# Designing a Minibinder for a Helical-Repeat Surface

The target was a tetratricopeptide repeat-like domain-containing protein from Betaproteobacteria. Repeats of this family are built from paired helices and often serve as docking surfaces for other proteins.

Every structure and every binding outcome described here was calculated; none was measured in the laboratory.

Target sequence: MRGQAGLWKESDALLKANLIKSHSPYYLMSQLGSNAKKQGRTADALDWYSQAFAKSEGPATRLQWGSSYLSALVDMAPQDSKRIEQTASQLITEAANQQGAFYERSARSLQRVGQKLAAWNGKGEHKDVIQRLRQQITPVCAKLPAEGGQKAVCEGVIKA

Starting binder sequence, 88 residues: MSKISVLELLDKLAEFEDYDVEIMPVEGVYIVDGYLVLTFDLFVKESSASSVLEKLKKAVKEKGLILSISAYKTGGYVTYKVKIKEKV

Co-folded model of the target and the binder:
């Protein structure tokens, strides 16, 4: 899958040269992941997306980039249920520790997580993982006020 | 060797982030027909959409880059589908 190797090598080299100077390297890492994915370099792509999530900063940004990493794991390594569960669990933990996690941008990120996990468990093949994640998020949702919609969003994230 | 303004803009995209503004990288950075191309979507609350668009246009213009953008509205939000190009 290296028919465009010269173009990809040039693109990758430019992105990597700018990583050291970057204030927000996670955007560059995400692009390196996308380049790797287009070239069929699945392991490299997932590694770049993992680093993009790890380097992302800000509560809402971390939920967005973590949801993107989770989505990539489900799409490109659906058999790696341990990493998928670990990533989803981390996102629930981070959501529990911030205001507004189930509002606007952050709610959309978490809803995307839920949709991806539901598709991943489409035939019940990951029921145990989904049950553990539901058990984790249940007390998080219980603490939210009924008014304002966040509680309803939270309760709908991890689908049965 | 030359400066790559598209990559400098990419590094600055975090400055556009807000609760009202979500940046969604779509296709990454690629080379086609002698251009280095950056694509992403901006999902913006309608009340902020005009000011966010003007900020993006200014940043792109200041770097001398080619901007292509289209927009659609859904449920109080605007989605800007953004493509920025640089001749390489």
């Amino acid at each position: 899958m290296r028919g465009q190797a010269g173009l990809w090598k040039e693109s990758d080299a430019l992105l990597k040269a700018n990583l050291i100077k970057s204030h927000s390297p996670y955007y560059l890492m995400s692009q390196l992941g996308s380049n790797a994915k287009k070239q069929g370099r699945t392991a490299d792509a997932l590694d770049w997306y993992s680093q993009a999530f790890a380097k992302s900063e800000g509560p809402a940004t971390r939920l967005q980039w973590g949801s993107s990493y989770l989505s990539a794991l489900v799409d490109m390594a659906p058999q790696d249920s341990k990493r998928i569960e670990q990533t989803a669990s981390q996102l629930i933990t981070e959501a529990a520790n911030q205001q507004g996690a189930f509002y606007e941008r952050s709610a959309r990120s978490l809803q995307r997580v839920g949709q991806k996990l539901a598709a991943w468990n489409g035939k019940g093949e990951h029921k145990d993982v989904i049950q553990r994640l539901r058990q984790q998020i249940t007390p998080v949702c219980a603490k939210l006020p009924a008014e304002g919609g966040q509680k309803a969003v939270c309760e709908g994230v991890i689908k049965a | 060797m030359s400066k790559i303004s598209v990559l400098e803009l990419l590094d600055k995209l975090a400055e556009f982030e807000d609760y009202d503004v979500e940046i969604m990288p779509v296709e990454g950075v690629y080379i086609v027909d002698g251009y280095l191309v950056l694509t992403f979507d901006l999902f913006v609350k309608e009340s902020s959409a005009s000011s966010v668009l003007e900020k993006l246009k200014k940043a792109v213009k200041e770097k001398g880059l080619i901007l292509s953008i289209s927009a659609y509205k859904t449920g109080g939000y605007v989605t800007y589908k953004v493509k920025i190009k640089e001749k390489v």

The site posed a mixed chemical problem. Target residues Leu14, Leu15, Tyr27 and Leu28 offered nonpolar and aromatic surface, which favors nonpolar partners. Close by lay a basic cluster, Arg105, Arg108 and Arg112, with the acidic Glu104 beside it. A polar stretch, Ser22 to Ser24, and the polar helix residues Gln31, Asn35 and Lys38 completed the surface. A binder had to cover the greasy parts without stranding the charged and polar ones.

In the starting model, helix 1 of the binder lay against the leucines and Tyr27, while its strands and loops reached the arginines and the polar helix. Each candidate below changed one binder residue and was compared with the running best, the strongest predicted design up to that point.

## 1. Tyr77→Phe

The first candidate carried Tyr77→Phe, on strand 5 of the binder, and its predicted affinity was lower. Tyr77 had hydrogen-bonded to target Glu104. Phe77 packed on target Arg108 instead, and binder Leu13 lost its packing on target Tyr27. Phenylalanine has no hydroxyl, so the lost hydrogen bond probably contributed. The starting design remained the running best.

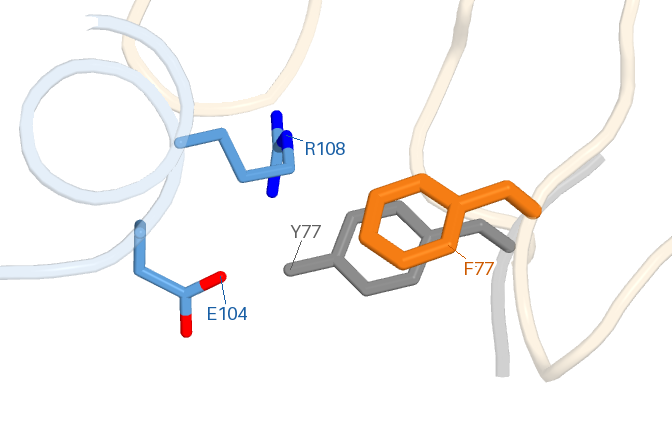
Close-up of Tyr77→Phe, with the old side chain in gray, the new one in orange, and target residues Glu104 and Arg108 in blue. These views use one predicted model apiece and draw its polar contacts as dashes; the text counts only contacts that most of the models share.

## 2. Phe43→Tyr

With Phe43→Tyr, on strand 3, predicted affinity was about level with the running best. Both side chains packed on target Arg108, and binder Tyr77 gained a hydrogen bond to that same arginine. Since either ring could cover Arg108, the added hydroxyl seems to have mattered little. The swap was not carried forward.

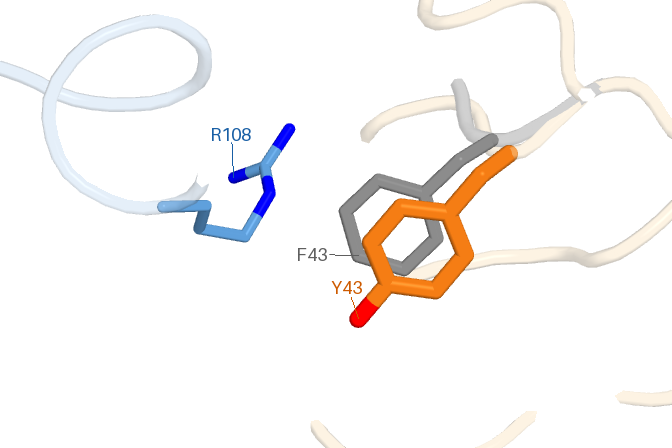
Close-up of Phe43→Tyr beside target residue Arg108.

## 3. Asp11→Ser

Asp11→Ser, on helix 1, left the modelled interaction essentially unchanged in strength. Asp11 had packed on target Ser22, hydrogen-bonded to it, and also bonded to the backbone of His23 and Ser24. Ser11 made only slight contact with Ser22, Ser24 and Leu28. Elsewhere, binder Glu17 now packed on target Tyr27, and Tyr77 hydrogen-bonded to Arg108. Those gains may have offset the losses, but the contacts do not settle it. The running best stood.

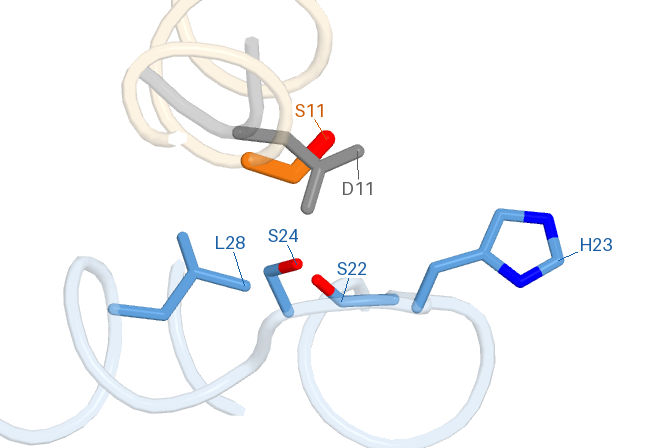
Close-up of Asp11→Ser with target residues Ser22, His23, Ser24 and Leu28.

## 4. Asp11→Lys

At the same helix position, Asp11→Lys was expected to hurt binding. Yet Lys11 was hardly idle: it hydrogen-bonded to target Asn18 and packed on Asn18, Ser22 and Leu28, while binder Tyr77 gained a hydrogen bond to Arg108. What disappeared was the set of bonds to Ser22, His23 and Ser24. The serine candidate had lost those too without a predicted penalty, so the contacts do not explain this result. The running best kept Asp11.

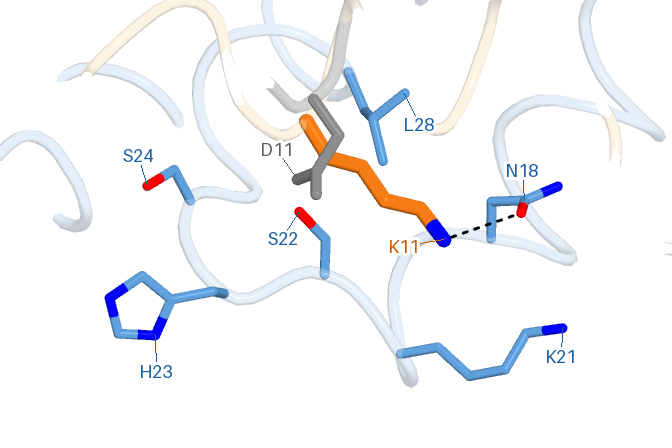
Close-up of Asp11→Lys with target residues Asn18, Lys21, Ser22, His23, Ser24 and Leu28.

## 5. Asp11→Ile

Asp11→Ile also made the modelled interaction weaker. Ile11 still packed on target Ser22 but formed none of the hydrogen bonds that Asp11 had made to Ser22, His23 and Ser24. A nonpolar side chain is probably a poor match for this polar stretch, whereas serine, which is polar, had held level. Asp11 stayed in the running best.

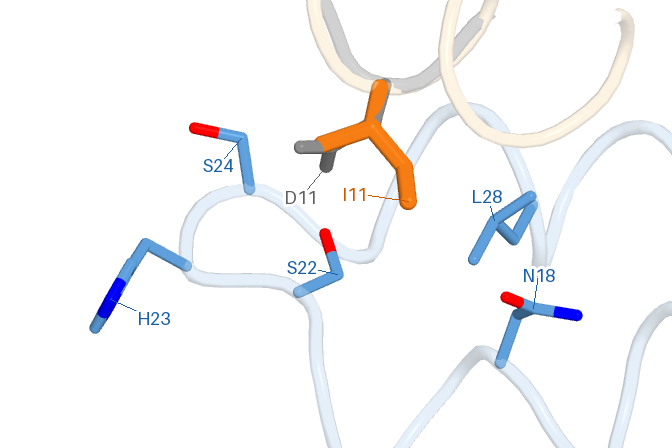
Close-up of Asp11→Ile with target residues Asn18, Ser22, His23, Ser24 and Leu28.

## 6. Ile23→Gln

For Ile23→Gln, on strand 1, predicted affinity was far lower. Ile23 had packed on target Tyr27, while its backbone hydrogen-bonded to Gln64. With Gln23, the modelling could not settle on a reliable binding arrangement, so no new contacts can be trusted. Putting a polar side chain where a nonpolar one had met an aromatic ring is a likely part of the problem. The running best was unchanged.

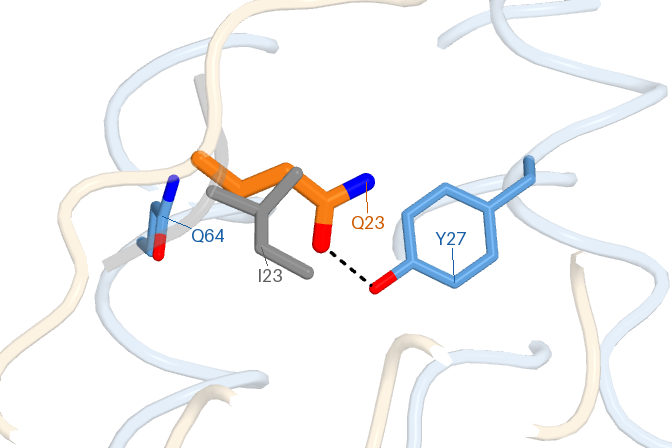
Close-up of Ile23→Gln with target residues Tyr27 and Gln64.

## 7. Ala14→Met

The swap Ala14→Met, on helix 1, lowered predicted affinity. Ala14 had touched target Ser24, Tyr26 and Tyr27 only lightly, and Met14 packed on all three. The gain came with losses nearby: binder Leu10 left Leu28, Leu13 left Tyr27, and Glu17 lost its hydrogen bond to Tyr27. The bulkier side chain may have disturbed its neighbors, costing more than it added. Ala14 was retained.

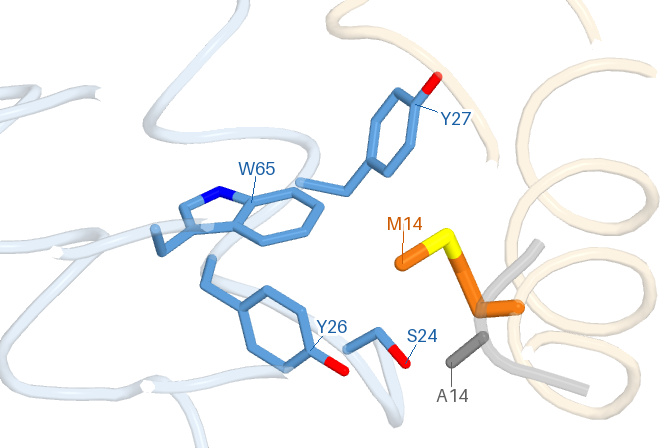
Close-up of Ala14→Met with target residues Ser24, Tyr26, Tyr27 and Trp65.

## 8. Val21→Glu

Val21→Glu, on strand 1, was expected to hurt badly. Val21 had made only faint contact with target Arg105. An acid near an arginine might sound attractive, but the model gave no dependable placement for this candidate, so no salt bridge could be claimed. The contacts do not show why the swap failed to help. The starting design was still the running best.

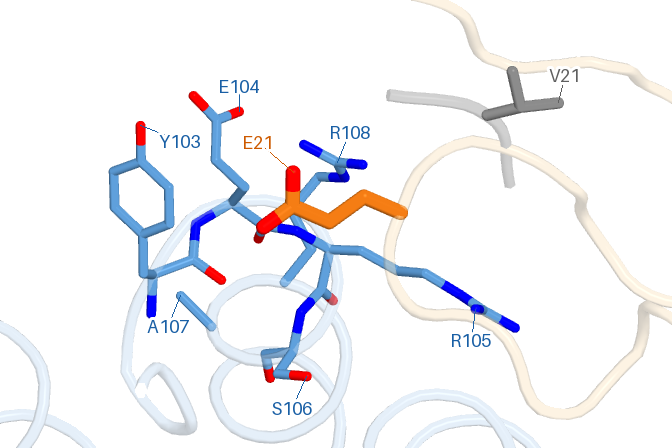
Close-up of Val21→Glu, laid onto the earlier design's pose, with target residues Tyr103, Glu104, Arg105, Ser106, Ala107 and Arg108.

## 9. Val29→Leu

Predicted affinity was higher with Val29→Leu, in a binder loop. Residue 29 kept its packing on target Leu15 and Gln31 and its backbone hydrogen bonds to Ser11 and Gln31, and added a backbone bond to Asn35. Elsewhere, binder Glu17 packed on Tyr27, Tyr19 packed on Glu104, and Tyr77 hydrogen-bonded to Arg108, while Gly28 lost its backbone bond to Gln31. Leucine's larger nonpolar side chain probably suited the surface around Leu15. This candidate became the running best, so Leu29 was carried forward.

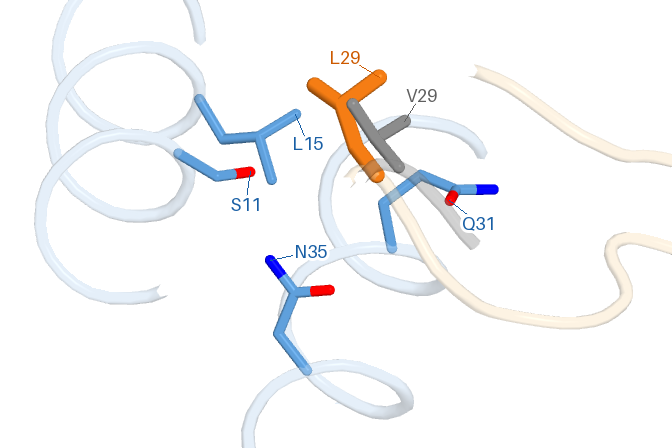
Close-up of Val29→Leu with target residues Ser11, Leu15, Gln31 and Asn35.

## 10. Glu17→Tyr

Glu17→Tyr, in a loop, made the modelled interaction much weaker. Glu17 had formed a salt bridge with target Arg105, hydrogen-bonded to Tyr26, Tyr27 and Thr61, and packed on Tyr27. Tyr17 hydrogen-bonded to Tyr27 and Trp65 and packed on Tyr27, Thr61 and Arg105. Nearby, binder Leu10 lost its packing on Leu28 and Gln31, and Asp11 lost a bond to His23. Tyrosine carries no negative charge to pair with Arg105, which likely weighed heavily. The Leu29 design remained the running best.

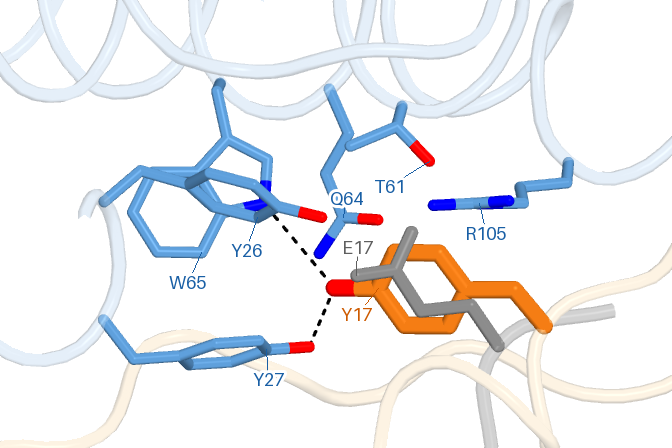
Close-up of Glu17→Tyr with target residues Tyr26, Tyr27, Thr61, Gln64, Trp65 and Arg105.

## 11. Ile23→Val

A return to strand 1 with Ile23→Val was expected to help. Val23 kept both the packing on target Tyr27 and the backbone hydrogen bond to Gln64, and binder Ala14 now packed on Tyr27 as well. Valine is slightly smaller but still nonpolar, which may have let the neighboring helix residue settle against the ring. The listed contacts changed little, so that reading is tentative. The running best now held Leu29 and Val23.

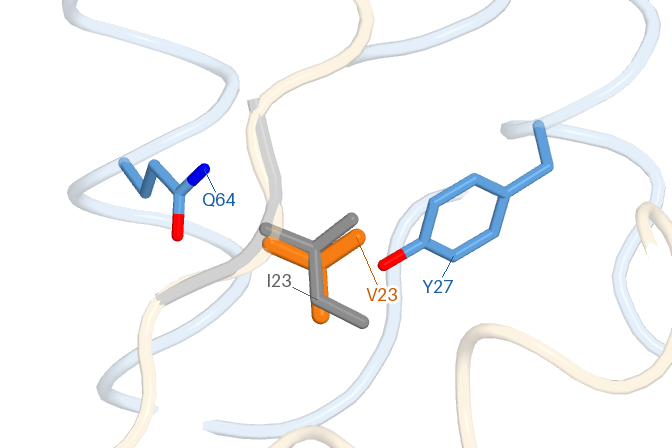
Close-up of Ile23→Val with target residues Tyr27 and Gln64.

## 12. Ile31→Phe

Ile31→Phe, on strand 2, produced no meaningful change in predicted affinity. Ile31 had packed on target Leu7 and Glu10; Phe31 kept Leu7 but gave up Glu10. Both side chains are nonpolar, which probably explains why either was tolerated beside Leu7. Ile31 stayed in the running best.

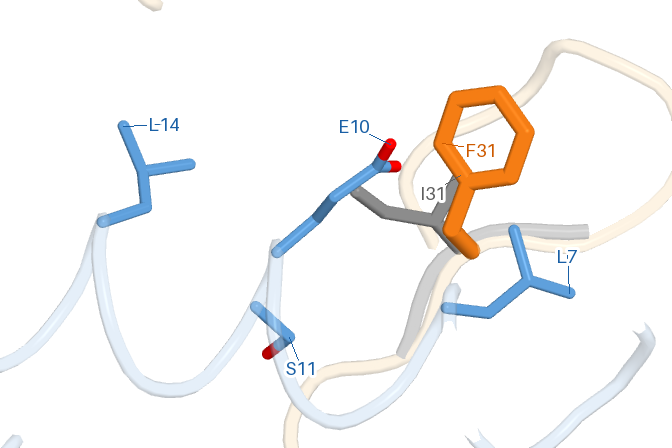
Close-up of Ile31→Phe with target residues Leu7, Glu10, Ser11 and Leu14.

## 13. Leu13→Gln

On helix 1, Leu13→Gln lowered predicted affinity. Both Leu13 and Gln13 packed on target Tyr27, so the contact itself survived. Its character changed, however, and a polar side chain is likely a poorer companion than leucine for an aromatic surface. The running best kept Leu13.

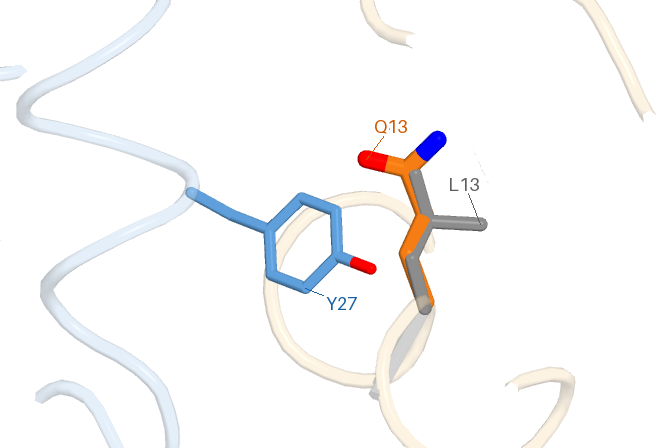
Close-up of Leu13→Gln with target residue Tyr27.

## 14. Phe43→Glu

Phe43→Glu, on strand 3, came out about even with the running best. Packing on target Arg108 gave way to a salt bridge with the same residue, and binder Glu27 formed a salt bridge with target Lys38. Arginine can meet either a ring or an acid, so one favorable contact seems to have replaced another. Phe43 was kept.

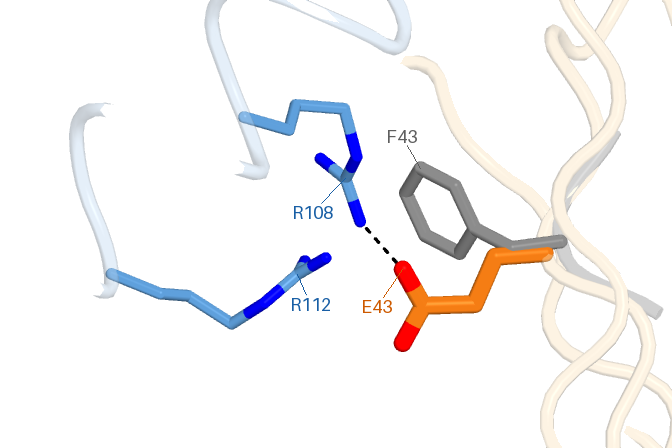
Close-up of Phe43→Glu with target residues Arg108 and Arg112.

## 15. Glu17→Asp

Though it preserved the charge, Glu17→Asp was expected to hurt severely. Asp17 retained the salt bridge with target Arg105 and the hydrogen bond to Thr61, but lost the hydrogen bonds to Tyr26 and Tyr27 and the packing on Tyr27 and Thr61. Binder Leu10 also lost Gln31, and Ala14 and Pro25 both lost Tyr27. Aspartate is shorter, so it probably could not serve all of Glu17's partners at once. The running best retained Glu17.

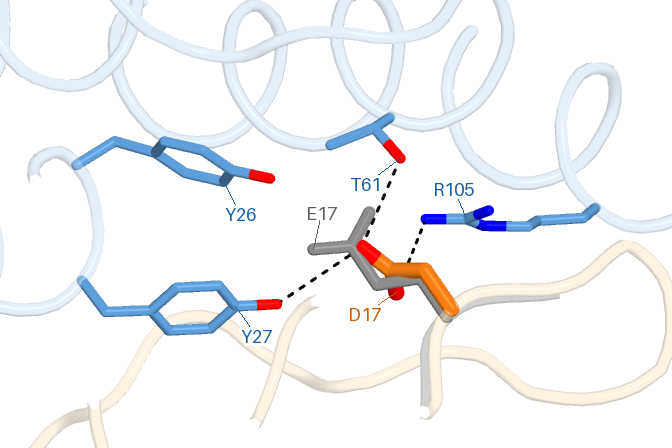
Close-up of Glu17→Asp with target residues Tyr26, Tyr27, Thr61 and Arg105.

## 16. Gly28→Thr

With Gly28→Thr, in a loop, the modelled interaction became far weaker. Gly28 had made a backbone hydrogen bond to target Gln31; Thr28 only grazed Gln31 and Lys38. Binder Leu10 lost Gln31, Ala14 lost Tyr27, and Pro25 lost Trp65. The missing backbone bond cannot be the whole story, since the Val29→Leu candidate had lost it and still improved. Threonine's added bulk may have disturbed the loop. Gly28 stayed.

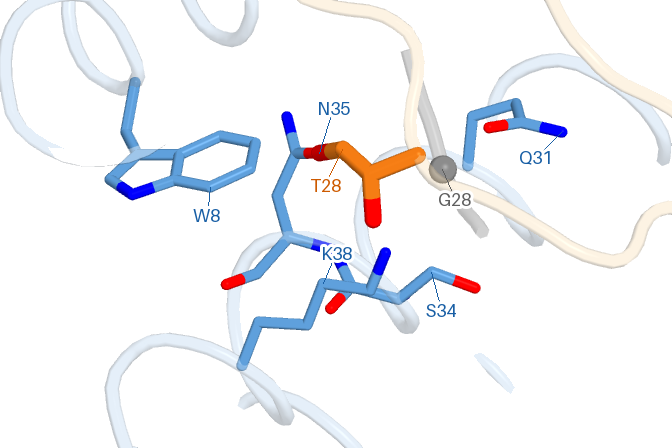
Close-up of Gly28→Thr with target residues Trp8, Gln31, Ser34, Asn35 and Lys38.

## 17. Glu27→Gly

Next door in the loop, Glu27→Gly raised predicted affinity. Glu27 had only light contact with target Gln4, Ser34 and Lys38, and Gly27 still brushed the last two. Meanwhile, binder Tyr30 gained a hydrogen bond to Lys38, and Ile31 gained packing on Ser11. Removing a side chain may have made room for these contacts, though the model does not prove it. The swap was carried forward, giving a running best with Leu29, Val23 and Gly27.

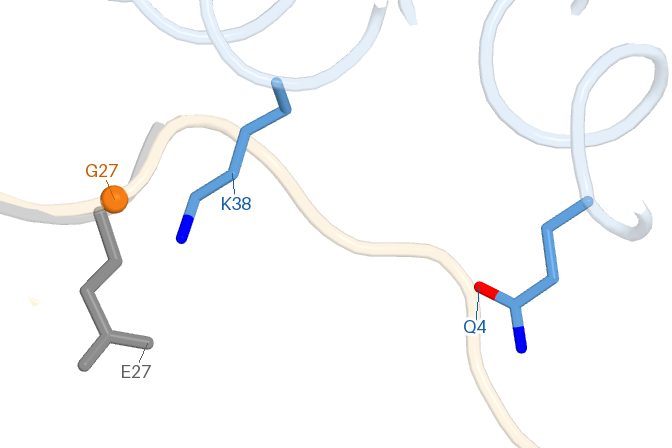
Close-up of Glu27→Gly with target residues Gln4 and Lys38.

## 18. Val32→Lys

Val32→Lys, on strand 2, was predicted to weaken binding. Neither side chain made steady contact with the target, so any effect was presumably indirect. Backbone hydrogen bonds appeared from binder Gly27 to target Lys38 and from Gly28 to Gln31. In exchange, Leu29 lost its backbone bond to Gln31, Tyr30 its bond to Lys38, and Ile31 its packing on Ser11. The contacts do not say why the balance was unfavorable. Val32 was kept.

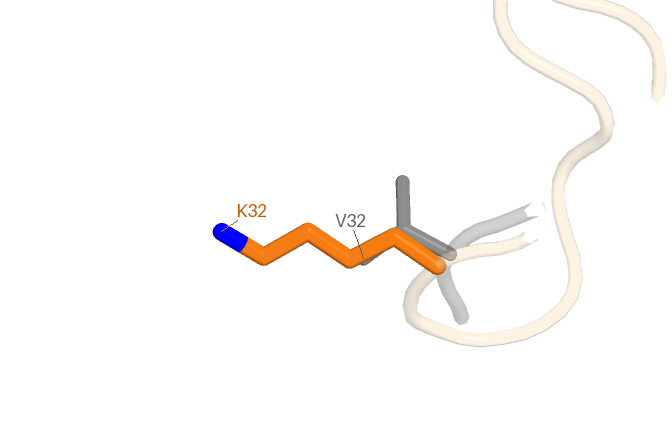
Close-up of Val32→Lys, with no target residue close enough to be drawn.

## The final design

The overall best was the design carrying Val29→Leu, Ile23→Val and Glu27→Gly. Its predicted affinity was far higher than that of the starting design, and its modelled interface was confident.

Final binder sequence: MSKISVLELLDKLAEFEDYDVEVMPVGGLYIVDGYLVLTFDLFVKESSASSVLEKLKKAVKEKGLILSISAYKTGGYVTYKVKIKEKV

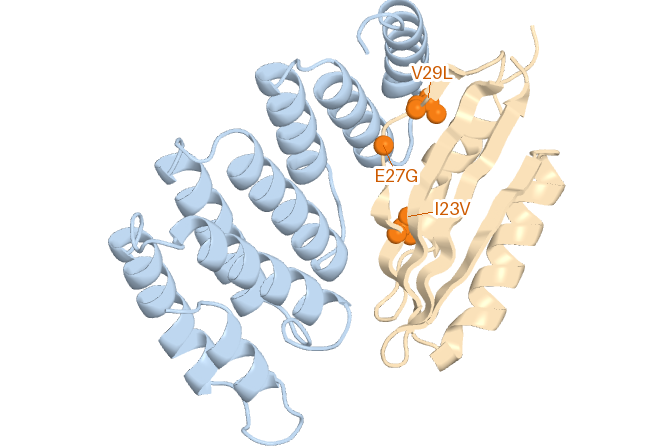
The whole final complex, with the target in pale blue, the binder in pale orange, and the side chains that differ from the start as orange spheres.

## What this target wants from a binder

The predictions favored a nonpolar core against target Tyr27 and the leucines. Binder position 23 called for a nonpolar side chain, with valine ahead of isoleucine and glutamine far behind. Position 13 favored leucine over glutamine, position 14 favored small alanine over methionine, and position 29 favored leucine over valine. Position 31 accepted isoleucine or phenylalanine.

Glutamate at position 17 was the clearest polar requirement. Neither a shorter acid nor an uncharged aromatic replaced it, which suggests that both charge and length mattered near Arg105, Tyr26 and Tyr27. Tyrosine at position 77 was preferred to phenylalanine, consistent with a useful hydroxyl near Glu104. Position 43 was forgiving: phenylalanine, tyrosine and glutamate all found a way to meet Arg108. Position 11, facing Ser22 to Ser24, accepted aspartate or serine but not lysine or isoleucine, for reasons only partly clear.

In the loop, glycine was favored at positions 27 and 28. The predictions advised against threonine at 28, glutamate at 21 and lysine at 32, although contacts alone did not explain those losses. Glu22 and Lys45 made salt bridges with the target throughout the starting and final models, but they were never varied, so their importance remained untested.

The broader lesson was that more contact did not guarantee a better prediction. Met14 and Lys11 both gained packing and still fell behind. A swap is best judged by what it does to its neighbors as well as by what it touches itself.